# Substitutions in a Minibinder Against Phosphatase YihX

Target, phosphatase YihX (the sequence may be one domain of it): MNDTQHIDTIVFDLGGVLIDWNPRHLYRKIFNDEVEMERFLTEVCNSEWNEQQDAGRPWTEGVAEAIKQHPHYEAEIRAYHERWPETLNGAIDDTVSLLEALKRSGIRLLALTNWSNETFHFAEEQFPFLTQFEGILVSGYERLAKPDPRIFNLLIERYHLTPQRTIFIDDSLHNVEGARNVGLHALQFTDAQKLKQDLIALGVKFD

Starting minibinder, the first incumbent: DDLFDDDDDDDDDRRRRRRRRLYREFFRAQRAMQDIFYLLYERLRENGISDEEAREIVRAFRELFHDLLARAFERELRRIE

Structure prediction before any mutation:
């Protein structure tokens, strides 16, 4: 049985870690006033609403619900679905370089992302580096989302992970805490250089 | 040189569509095989293989599948380019 300090698997979040996803990439094209844009993103198409799609709610249902509650924003709400790919602004290149170095070292690589099953194909089509993962667990397909312990336990079971030999990487502290609560090592992502230092401190080697 | 003639200039969109389909098929295949690996694990356990040995066997097959899929994908990607 391997030492608990020997890391054999790294699990990456995608948005905010490897992929530059932000609804503001779309909504700065729609709103002239940043204050109004931020109010829209905090009060209308906010994180809680978006997380329902990440957990598998159909976009047609989510859009209809938001319009019902905020009819004056119908066009802006529809844009989130109809122009969804504009929320992507490319890869986070420094993190992708780190992923590629990890792949060359032979460590197992997986991804665990909160993402709608209806829109994940945009990432699959745009980001070739995703093929470097042994598998990608997408919340919308599973109808479970981080930080719910059930999605972390599903990841462990499906890929037969040893939690004490696995590092989970996410930019959300709640998701990091969720992973730790099921026994995974977890690191809060801020940037690729900090991530590299943290991985080295946990004994991960880069070649 | 009819295979590389001027009618390919209008097919950049066709090439992009083929590339997108290839990526979709890669990820669809990867996702579909997880059910098979789960069933393999269960069959091993039903036949008295320990949890740890069953996990090691399934992991080995998953790694092989990923390698084979990646090689097939790279070959098809080169044909598009």
């Amino acid at each position: 049985m391997n030492d608990t300090q020997h890391i054999d698997t790294i699990v990456f979040d995608l948005g905010g870690v490897l992929i530059d996803w932000n609804p503001r990439h779309l909504y700065r094209k729609i709103f002239n006033d940043e204050v109004e844009m931020e109010r829209f993103l905090t009060e209308v198409c906010n994180s809680e609403w978006n997380e329902q799609q990440d957990a598998g709610r159909p976009w047609t249902e989510g859009v209809a619900e938001a319009i019902k509650q905020h009819p004056h924003y119908e066009a802006e709400i529809r844009a989130y679905h109809e122009r969804w790919p504009e929320t992507l602004n490319g890869a986070i290149d420094d993190t992708v370089s780190l992923l590629e170095a990890l792949k060359r070292s032979g460590i197992r690589l997986l991804a665990l992302t909160n993402w709608s099953n209806e829109t994940f194909h945009f990432a699959e089509e745009q980001f070739p580096f995703l093929t470097q993962f042994e598998g990608i667990l997408v919340s919308g397909y599973e109808r479970l989302a981080k930080p719910d312990p059930r999605i972390f336990n599903l990841l462990i079971e499906r890929y037969h992970l040893t939690p004490q030999r696995t590092i989970f990487i996410d930019d959300s502290l709640h998701n990091v805490e969720g992973a730790r609560n099921v026994g995974l090592h977890a690191l809060q992502f801020t940037d690729a250089q900090k991530l590299k230092q943290d991985l080295i401190a946990l004994g991960v080697k880069f070649d | 040189d009819d295979l590389f003639d001027d009618d390919d200039d209008d097919d950049d969109d066709r090439r992009r569509r083929r590339r997108r389909r290839l990526y979709r098929e890669f990820f669809r295949a990867q996702r579909a095989m997880q059910d098979i690996f789960y069933l393999l694990y269960e069959r091993l356990r039903e036949n008295g293989i320990s949890d740890e040995e069953a996990r090691e066997i399934v992991r080995a097959f998953r790694e092989l599948f990923h390698d084979l899929l990646a090689r097939a994908f790279e070959r098809e990607l080169r044909r598009i380019e």

Structures and effects alike were computed from models of the interface, not measured by experiment.

## p.Gln30Asn

The first variant carried p.Gln30Asn, in the binder's first helix. Its predicted binding was weaker, so the starting design remained the incumbent. Gln30 had hydrogen-bonded to the backbone of the target's Phe133 and Glu134 and packed against Gly135. Asn30 kept only the bond to the Glu134 backbone. Asparagine is shorter by one carbon, which probably limited its reach.

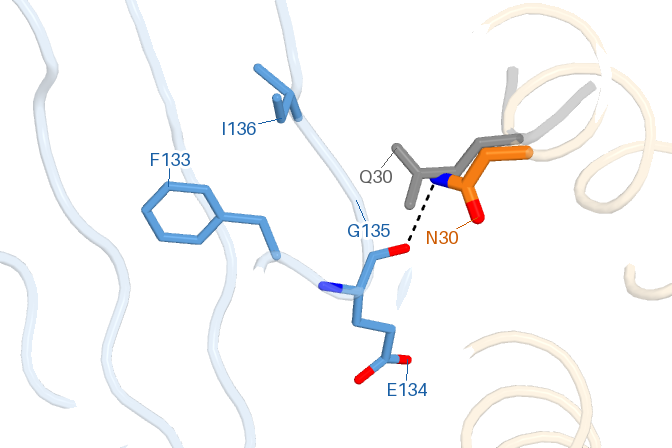
Close-up of p.Gln30Asn with the target's Phe133, Glu134, Gly135 and Ile136 in blue, the old side chain in gray and the new one in orange. Throughout, dashed lines are the polar contacts of just the one model drawn; only those that persist from model to model count as bonds in the text.

## p.Phe4Trp + p.Arg62Gln

This variant joined p.Phe4Trp, in helix 1, to p.Arg62Gln, in helix 2. Predicted binding was stronger, and the pair became the new incumbent. Residue 4 had no steady target contact before or after. Arg62 had formed a salt bridge with the target's Glu134 and packed on Glu134 and Tyr159, but it also lay near Arg108, another positive charge. Gln62 gave up the salt bridge, hydrogen-bonded to Arg108 instead, and kept a bond to the Arg158 backbone. Relief from the like charge may have helped, though the two substitutions were not tested apart.

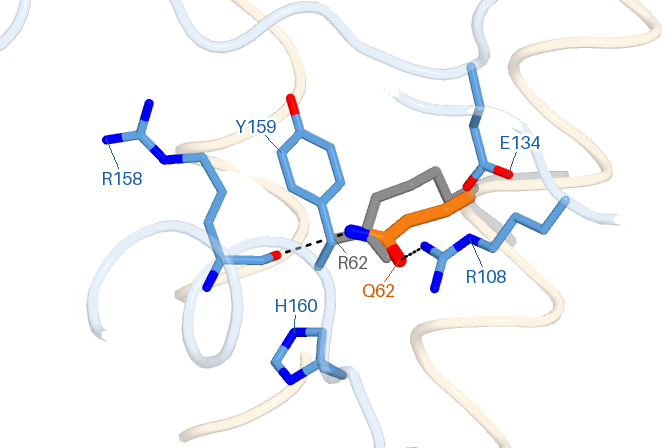
Close-up of p.Arg62Gln with the target's Arg108, Glu134, Arg158, Tyr159 and His160.

## p.Tyr23Ala + p.Phe27Leu

Two helix 1 aromatics were replaced together, by p.Tyr23Ala and p.Phe27Leu. The modelled binding was much weaker, and the incumbent stood. Tyr23 had packed on the target's Pro128 and Thr131; Ala23 touched only Pro128. Phe27 had packed on Glu124, Leu130, Thr131 and Ile136, and Leu27 lost Ile136. The likely cause is lost nonpolar surface, but the share owed to each position is unknown.

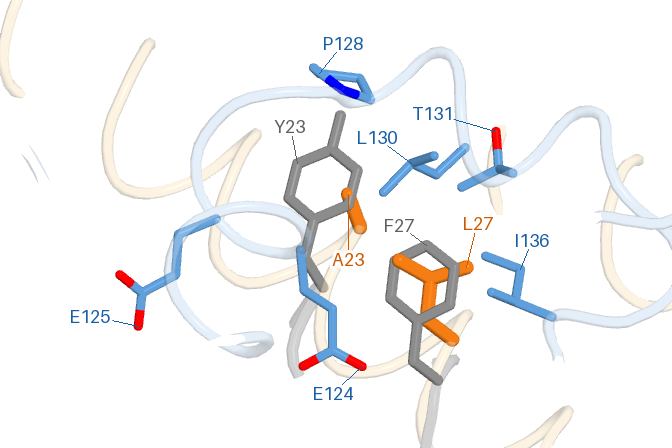
Close-up of p.Tyr23Ala and p.Phe27Leu with the target's Glu124, Glu125, Pro128, Leu130, Thr131 and Ile136.

## p.Gln34Arg

Next came p.Gln34Arg, in helix 1. It was predicted to bind more weakly than the incumbent, which was kept. Gln34 had packed on the target's Arg158 and Tyr159. Arg34 gained a salt bridge with Glu142 but lost Tyr159 and placed its positive charge close to that of Arg158. That repulsion may have outweighed the new salt bridge.

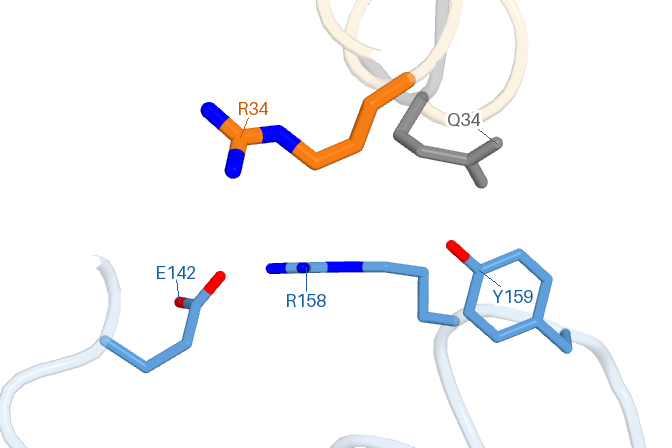
Close-up of p.Gln34Arg with the target's Glu142, Arg158 and Tyr159.

## p.Phe27Tyr

Here p.Phe27Tyr was the only change, adding one hydroxyl to a helix 1 aromatic. Predicted binding was far weaker, and the incumbent was unchanged. Phe27 had packed on the target's Glu124, Leu130, Thr131 and Ile136. The model of the variant was too uncertain for Tyr27's contacts to be read. A polar group may be poorly tolerated in so nonpolar a setting.

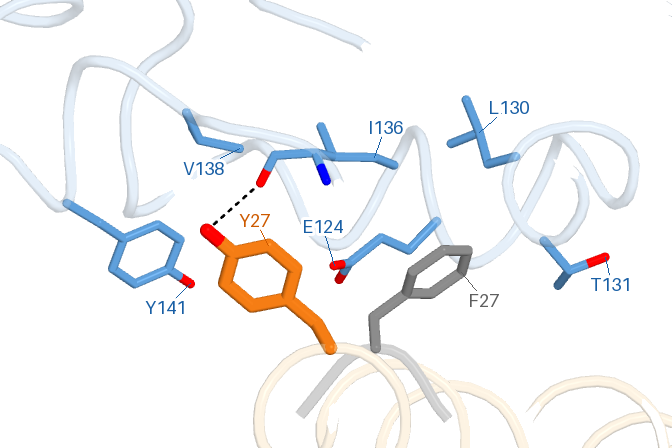
Close-up of p.Phe27Tyr with the target's Glu124, Leu130, Thr131, Ile136, Val138 and Tyr141.

## p.Tyr41His

The substitution p.Tyr41His fell further along helix 1. It left predicted binding about level with the incumbent, which was retained. Tyr41 had packed on the target's His160, and His41 did the same. Both side chains are aromatic rings, which may be why the exchange mattered so little.

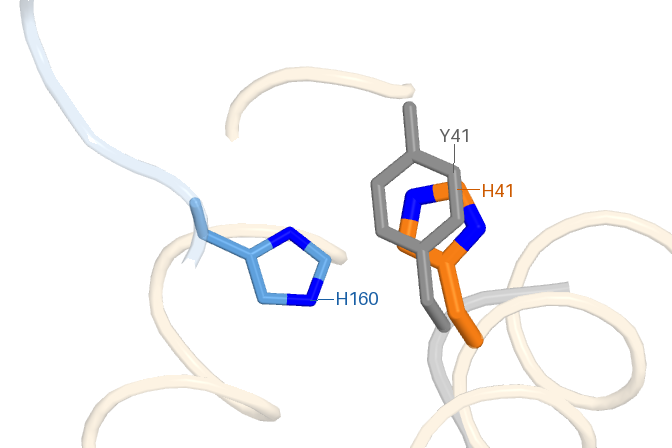
Close-up of p.Tyr41His with the target's His160.

## p.Phe26Ile + p.Tyr41Asn

This variant combined p.Phe26Ile and p.Tyr41Asn, both in helix 1. Binding was computed to be much weaker, and the incumbent held its place. Phe26 had packed on the target's Thr131 and Tyr41 on His160, but neither new side chain could be placed reliably. Both substitutions removed an aromatic ring, a plausible cause, though the result cannot be divided between them.

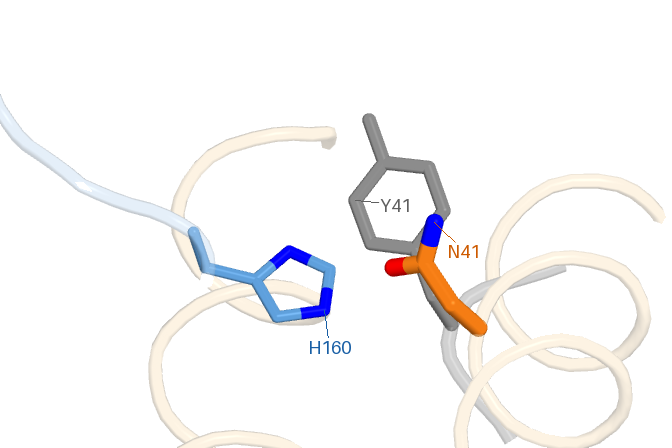
Close-up of p.Tyr41Asn with the target's His160.

## p.Arg55Lys + p.Gln62Phe

Two helix 2 residues changed at once, through p.Arg55Lys and p.Gln62Phe. Predicted binding was weaker, so neither was carried forward. Lys55 still packed on the target's His160, as Arg55 had. Gln62, however, had hydrogen-bonded to Arg108 and to the Arg158 backbone, whereas Phe62 packed only on Glu134. Phenylalanine's side chain cannot form such hydrogen bonds, so their loss is the likelier problem, though the pair was not separated.

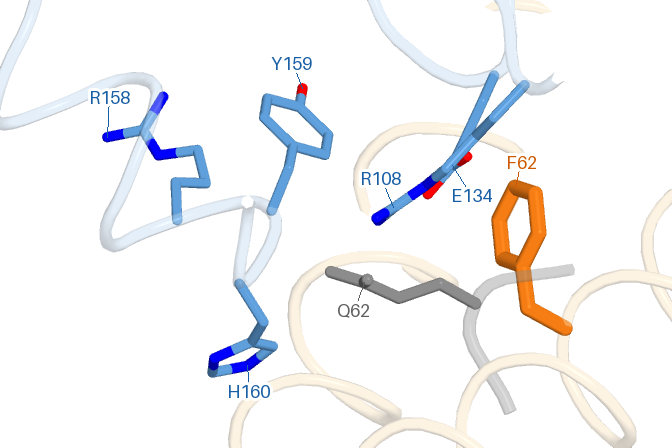
Close-up of p.Gln62Phe with the target's Arg108, Glu134, Arg158, Tyr159 and His160.

## p.Tyr23Trp + p.Arg24Glu

Neighbors in helix 1 were exchanged in p.Tyr23Trp and p.Arg24Glu. The prediction was for far weaker binding, and the incumbent remained. Tyr23 had packed on the target's Pro128 and Thr131, while Arg24 had formed a salt bridge with Glu125. The new complex was not modelled with confidence. Glu24 would bring a negative charge toward Glu125, a likely source of repulsion, but the effect of Trp23 cannot be told apart.

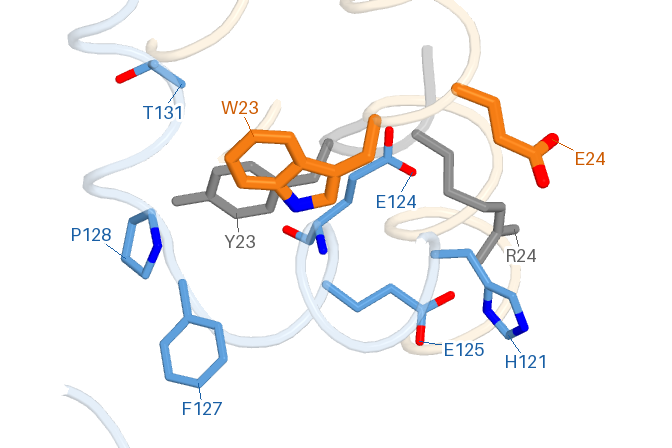
Close-up of p.Tyr23Trp and p.Arg24Glu with the target's His121, Glu124, Glu125, Phe127, Pro128 and Thr131.

## p.Arg55Ala

In helix 2, p.Arg55Ala was tested alone. Predicted binding was stronger, and the variant became the incumbent. Arg55 had packed on the target's His160, and the much smaller Ala55 still did. Elsewhere, the binder's Arg59 now packed on His160 too, and its His66 hydrogen-bonded to the backbone of Thr131 and Phe133. The smaller side chain may have made room for these neighbors to settle.

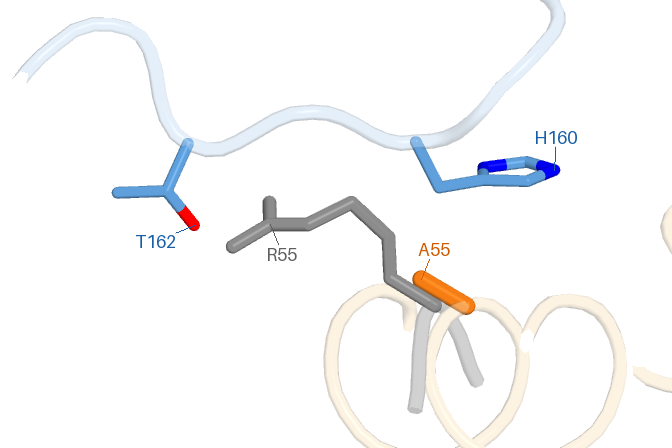
Close-up of p.Arg55Ala with the target's His160 and Thr162.

## p.Phe26Gln + p.Arg31His

Helix 1 was altered twice here, by p.Phe26Gln and p.Arg31His. Predicted binding was much weaker, and the incumbent was kept. Phe26 had packed on the target's Thr131; Arg31 had formed a salt bridge with Glu124 and packed on Tyr141. No dependable placement emerged for either replacement. Less nonpolar contact and a weakened charge pairing could both have contributed.

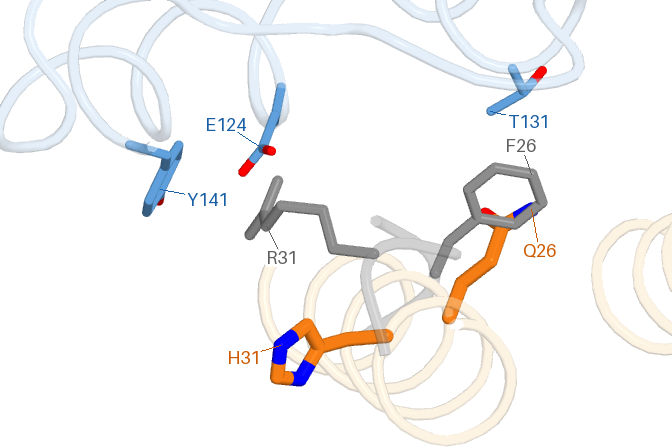
Close-up of p.Phe26Gln and p.Arg31His, with the variant laid onto the earlier design's pose and the target's Glu124, Thr131 and Tyr141 drawn.

## p.Tyr23Leu + p.Gln34Ile

This variant placed two aliphatic side chains in helix 1 through p.Tyr23Leu and p.Gln34Ile. It was predicted to bind more strongly and took over as the incumbent. Tyr23 had packed on the target's Pro128 and Thr131, and Leu23 packed on Pro128 and Glu125. Gln34 had packed on Arg158 and Tyr159, of which Ile34 kept only Arg158. Some packing by the binder's Gln30 and Arg31 was also lost. The contacts therefore do not explain the gain, and it belongs to the pair.

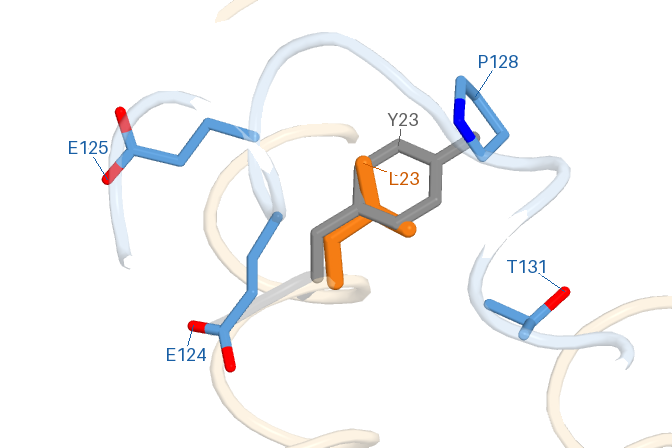
Close-up of p.Tyr23Leu with the target's Glu124, Glu125, Pro128 and Thr131.

## p.Tyr41Met + p.Phe73Leu

One residue from each helix changed in p.Tyr41Met and p.Phe73Leu. Predicted binding was essentially unchanged, and the incumbent stayed. Met41 packed on the target's His160 as Tyr41 had, and Leu73 packed on Thr131 as Phe73 had. All four side chains offer sizeable nonpolar surface, which may be enough at these sites.

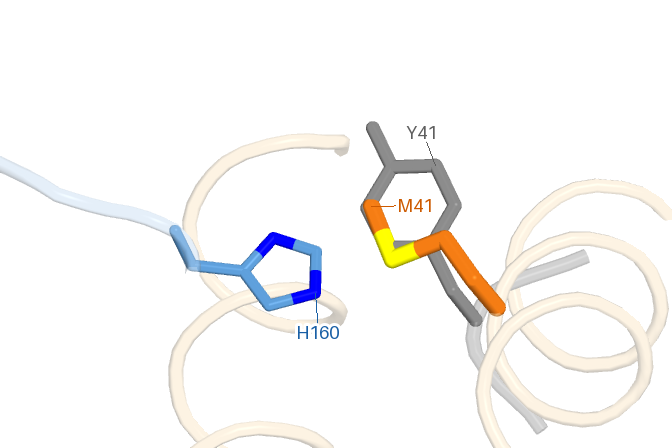
Close-up of p.Tyr41Met with the target's His160.

## p.Glu63Gly + p.Arg75Ala

Both p.Glu63Gly and p.Arg75Ala lay in helix 2. Together they made almost no difference to predicted binding, and the incumbent was retained. Glu63 had formed a salt bridge with the target's Arg108 while sitting near the like charge of Glu134; Gly63 had only a marginal contact with Glu134. Residue 75 had no steady target contact in either design. Losing attraction and repulsion together may have roughly balanced out.

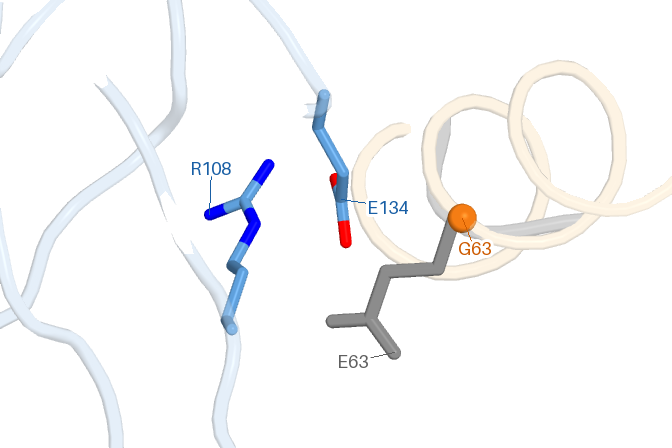
Close-up of p.Glu63Gly with the target's Arg108 and Glu134.

## p.Phe27Tyr on the Updated Incumbent

The substitution p.Phe27Tyr returned, now alongside Leu23, Ile34 and Ala55. Again the predicted binding was far weaker, and Phe27 was kept. This time the contacts could be read: Tyr27 packed on the target's Glu124 and Leu130 and hydrogen-bonded to the Thr131 backbone, but no longer packed on Thr131 or Ile136. The added hydrogen bond apparently did not repay the lost packing.

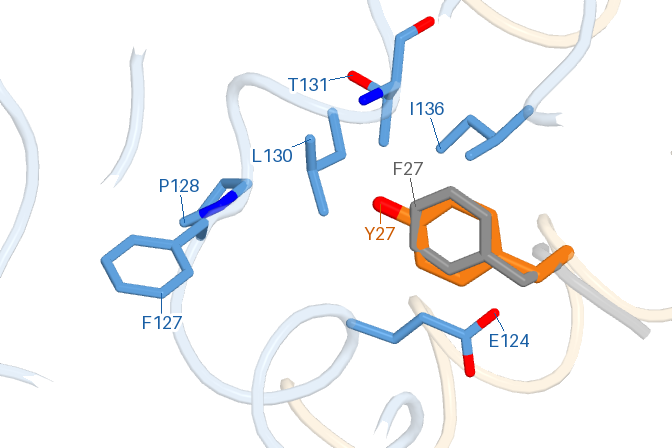
Close-up of p.Phe27Tyr with the target's Glu124, Phe127, Pro128, Leu130, Thr131 and Ile136.

## p.Arg20Asp + p.His66Leu

This variant paired p.Arg20Asp, in helix 1, with p.His66Leu, in helix 2. Predicted binding was much weaker, and the incumbent stood. Arg20 had packed on the target's Glu125. His66 had hydrogen-bonded to Lys103 and to the backbone of Thr131 and Phe133, and packed on Gln132, Phe133 and Glu134. The variant's own interface was not resolved with confidence. Leucine's side chain cannot form hydrogen bonds, and Asp20 could repel Glu125; either may have done the damage.

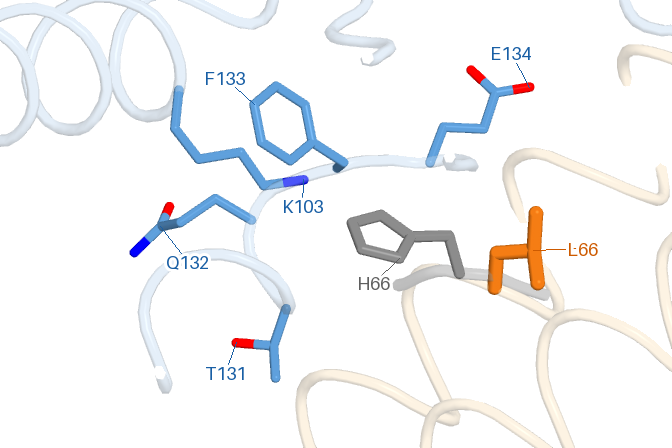
Close-up of p.His66Leu with the target's Lys103, Thr131, Gln132, Phe133 and Glu134.

## p.Leu23Asp + p.Phe27Arg

Charged side chains entered helix 1 through p.Leu23Asp and p.Phe27Arg. The computed binding was far weaker, and the incumbent was unchanged. The binder also sat differently on the target. There, Asp23 hydrogen-bonded to Tyr159 and the Ile136 backbone, and Arg27 formed a salt bridge with Glu124. Even so, these polar contacts did not make up for the original nonpolar packing, perhaps because charge suits this patch poorly.

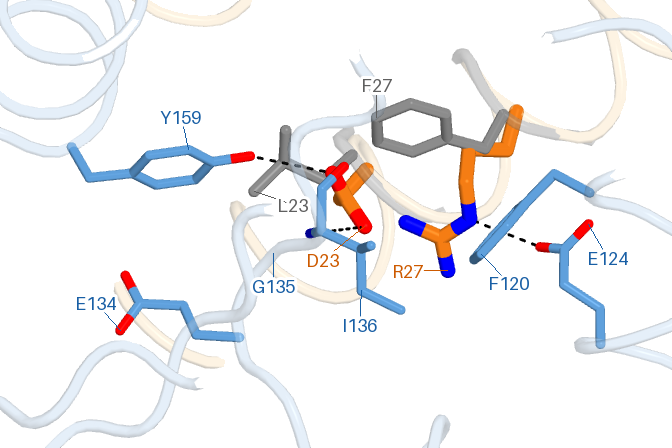
Close-up of p.Leu23Asp and p.Phe27Arg, with the old binder laid onto the new pose and the target's Phe120, Glu124, Glu134, Gly135, Ile136 and Tyr159 drawn.

## p.Leu68Ala

The substitution p.Leu68Ala trimmed a helix 2 side chain. Predicted binding was about the same, and Leu68 was kept. Neither residue had a steady contact with the target, which fits the absence of any clear effect.

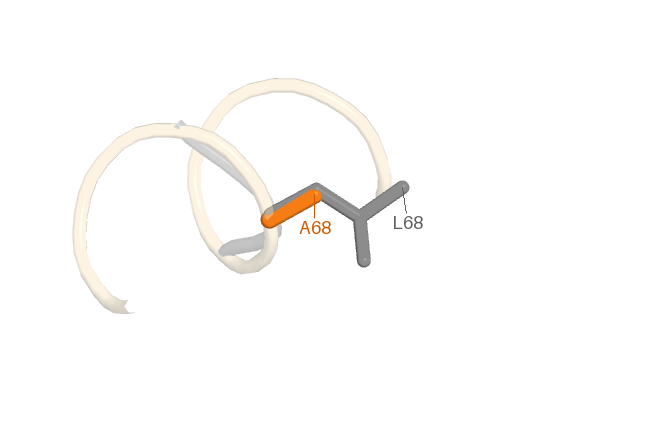
Close-up of p.Leu68Ala, with no target residue close enough to be drawn.

## The Final Design

The last incumbent was the best overall. It carried p.Phe4Trp, p.Tyr23Leu, p.Gln34Ile, p.Arg55Ala and p.Arg62Gln, and its predicted binding was far stronger than the starting design's, with a confidently modelled interface.

Final design: DDLWDDDDDDDDDRRRRRRRRLLREFFRAQRAMIDIFYLLYERLRENGISDEEAAEIVRAFQELFHDLLARAFERELRRIE

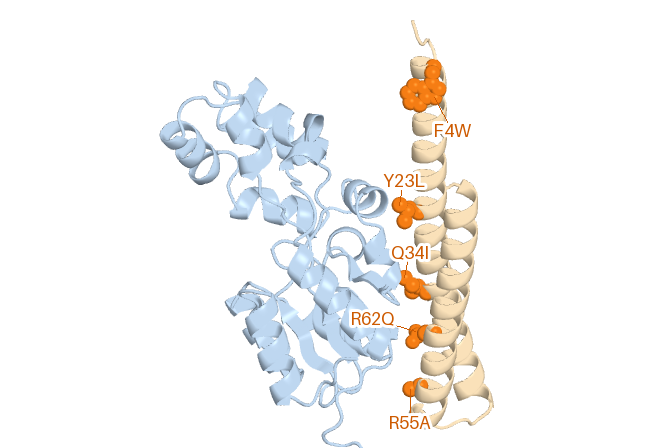
The whole final complex, with the target in pale blue, the binder in pale orange and the side chains that differ from the start as orange spheres.

## What This Target Wants From a Binder

The predictions favor a nonpolar core in helix 1. Phe27 is its clearest member: tyrosine alone was much weaker in two backgrounds, and leucine and arginine appeared only in failing pairs. Phe26 also seems worth keeping, though its replacements were never tested alone. Leucine at 23 and isoleucine at 34 are favored as a pair, while arginine at 34 was weaker by itself.

Around that core, polar side chains need the right length and charge. Gln30 is preferred to asparagine for reaching the target's backbone at Phe133 and Glu134. Glutamine at 62 suits the surroundings of the target's Arg108 and Arg158, and His66 appears valuable for its hydrogen bonds, although the evidence at both positions comes from pairs. Arg20, Arg24 and Arg31 face the acidic Glu124 and Glu125, so positive charge is the sensible choice there, and acids are best avoided.

Near the target's His160, a small alanine at 55 is favored over arginine, and position 41 accepts tyrosine, histidine or, in a pair, methionine. Positions 63, 68 and 75 offered little to gain from the changes tried.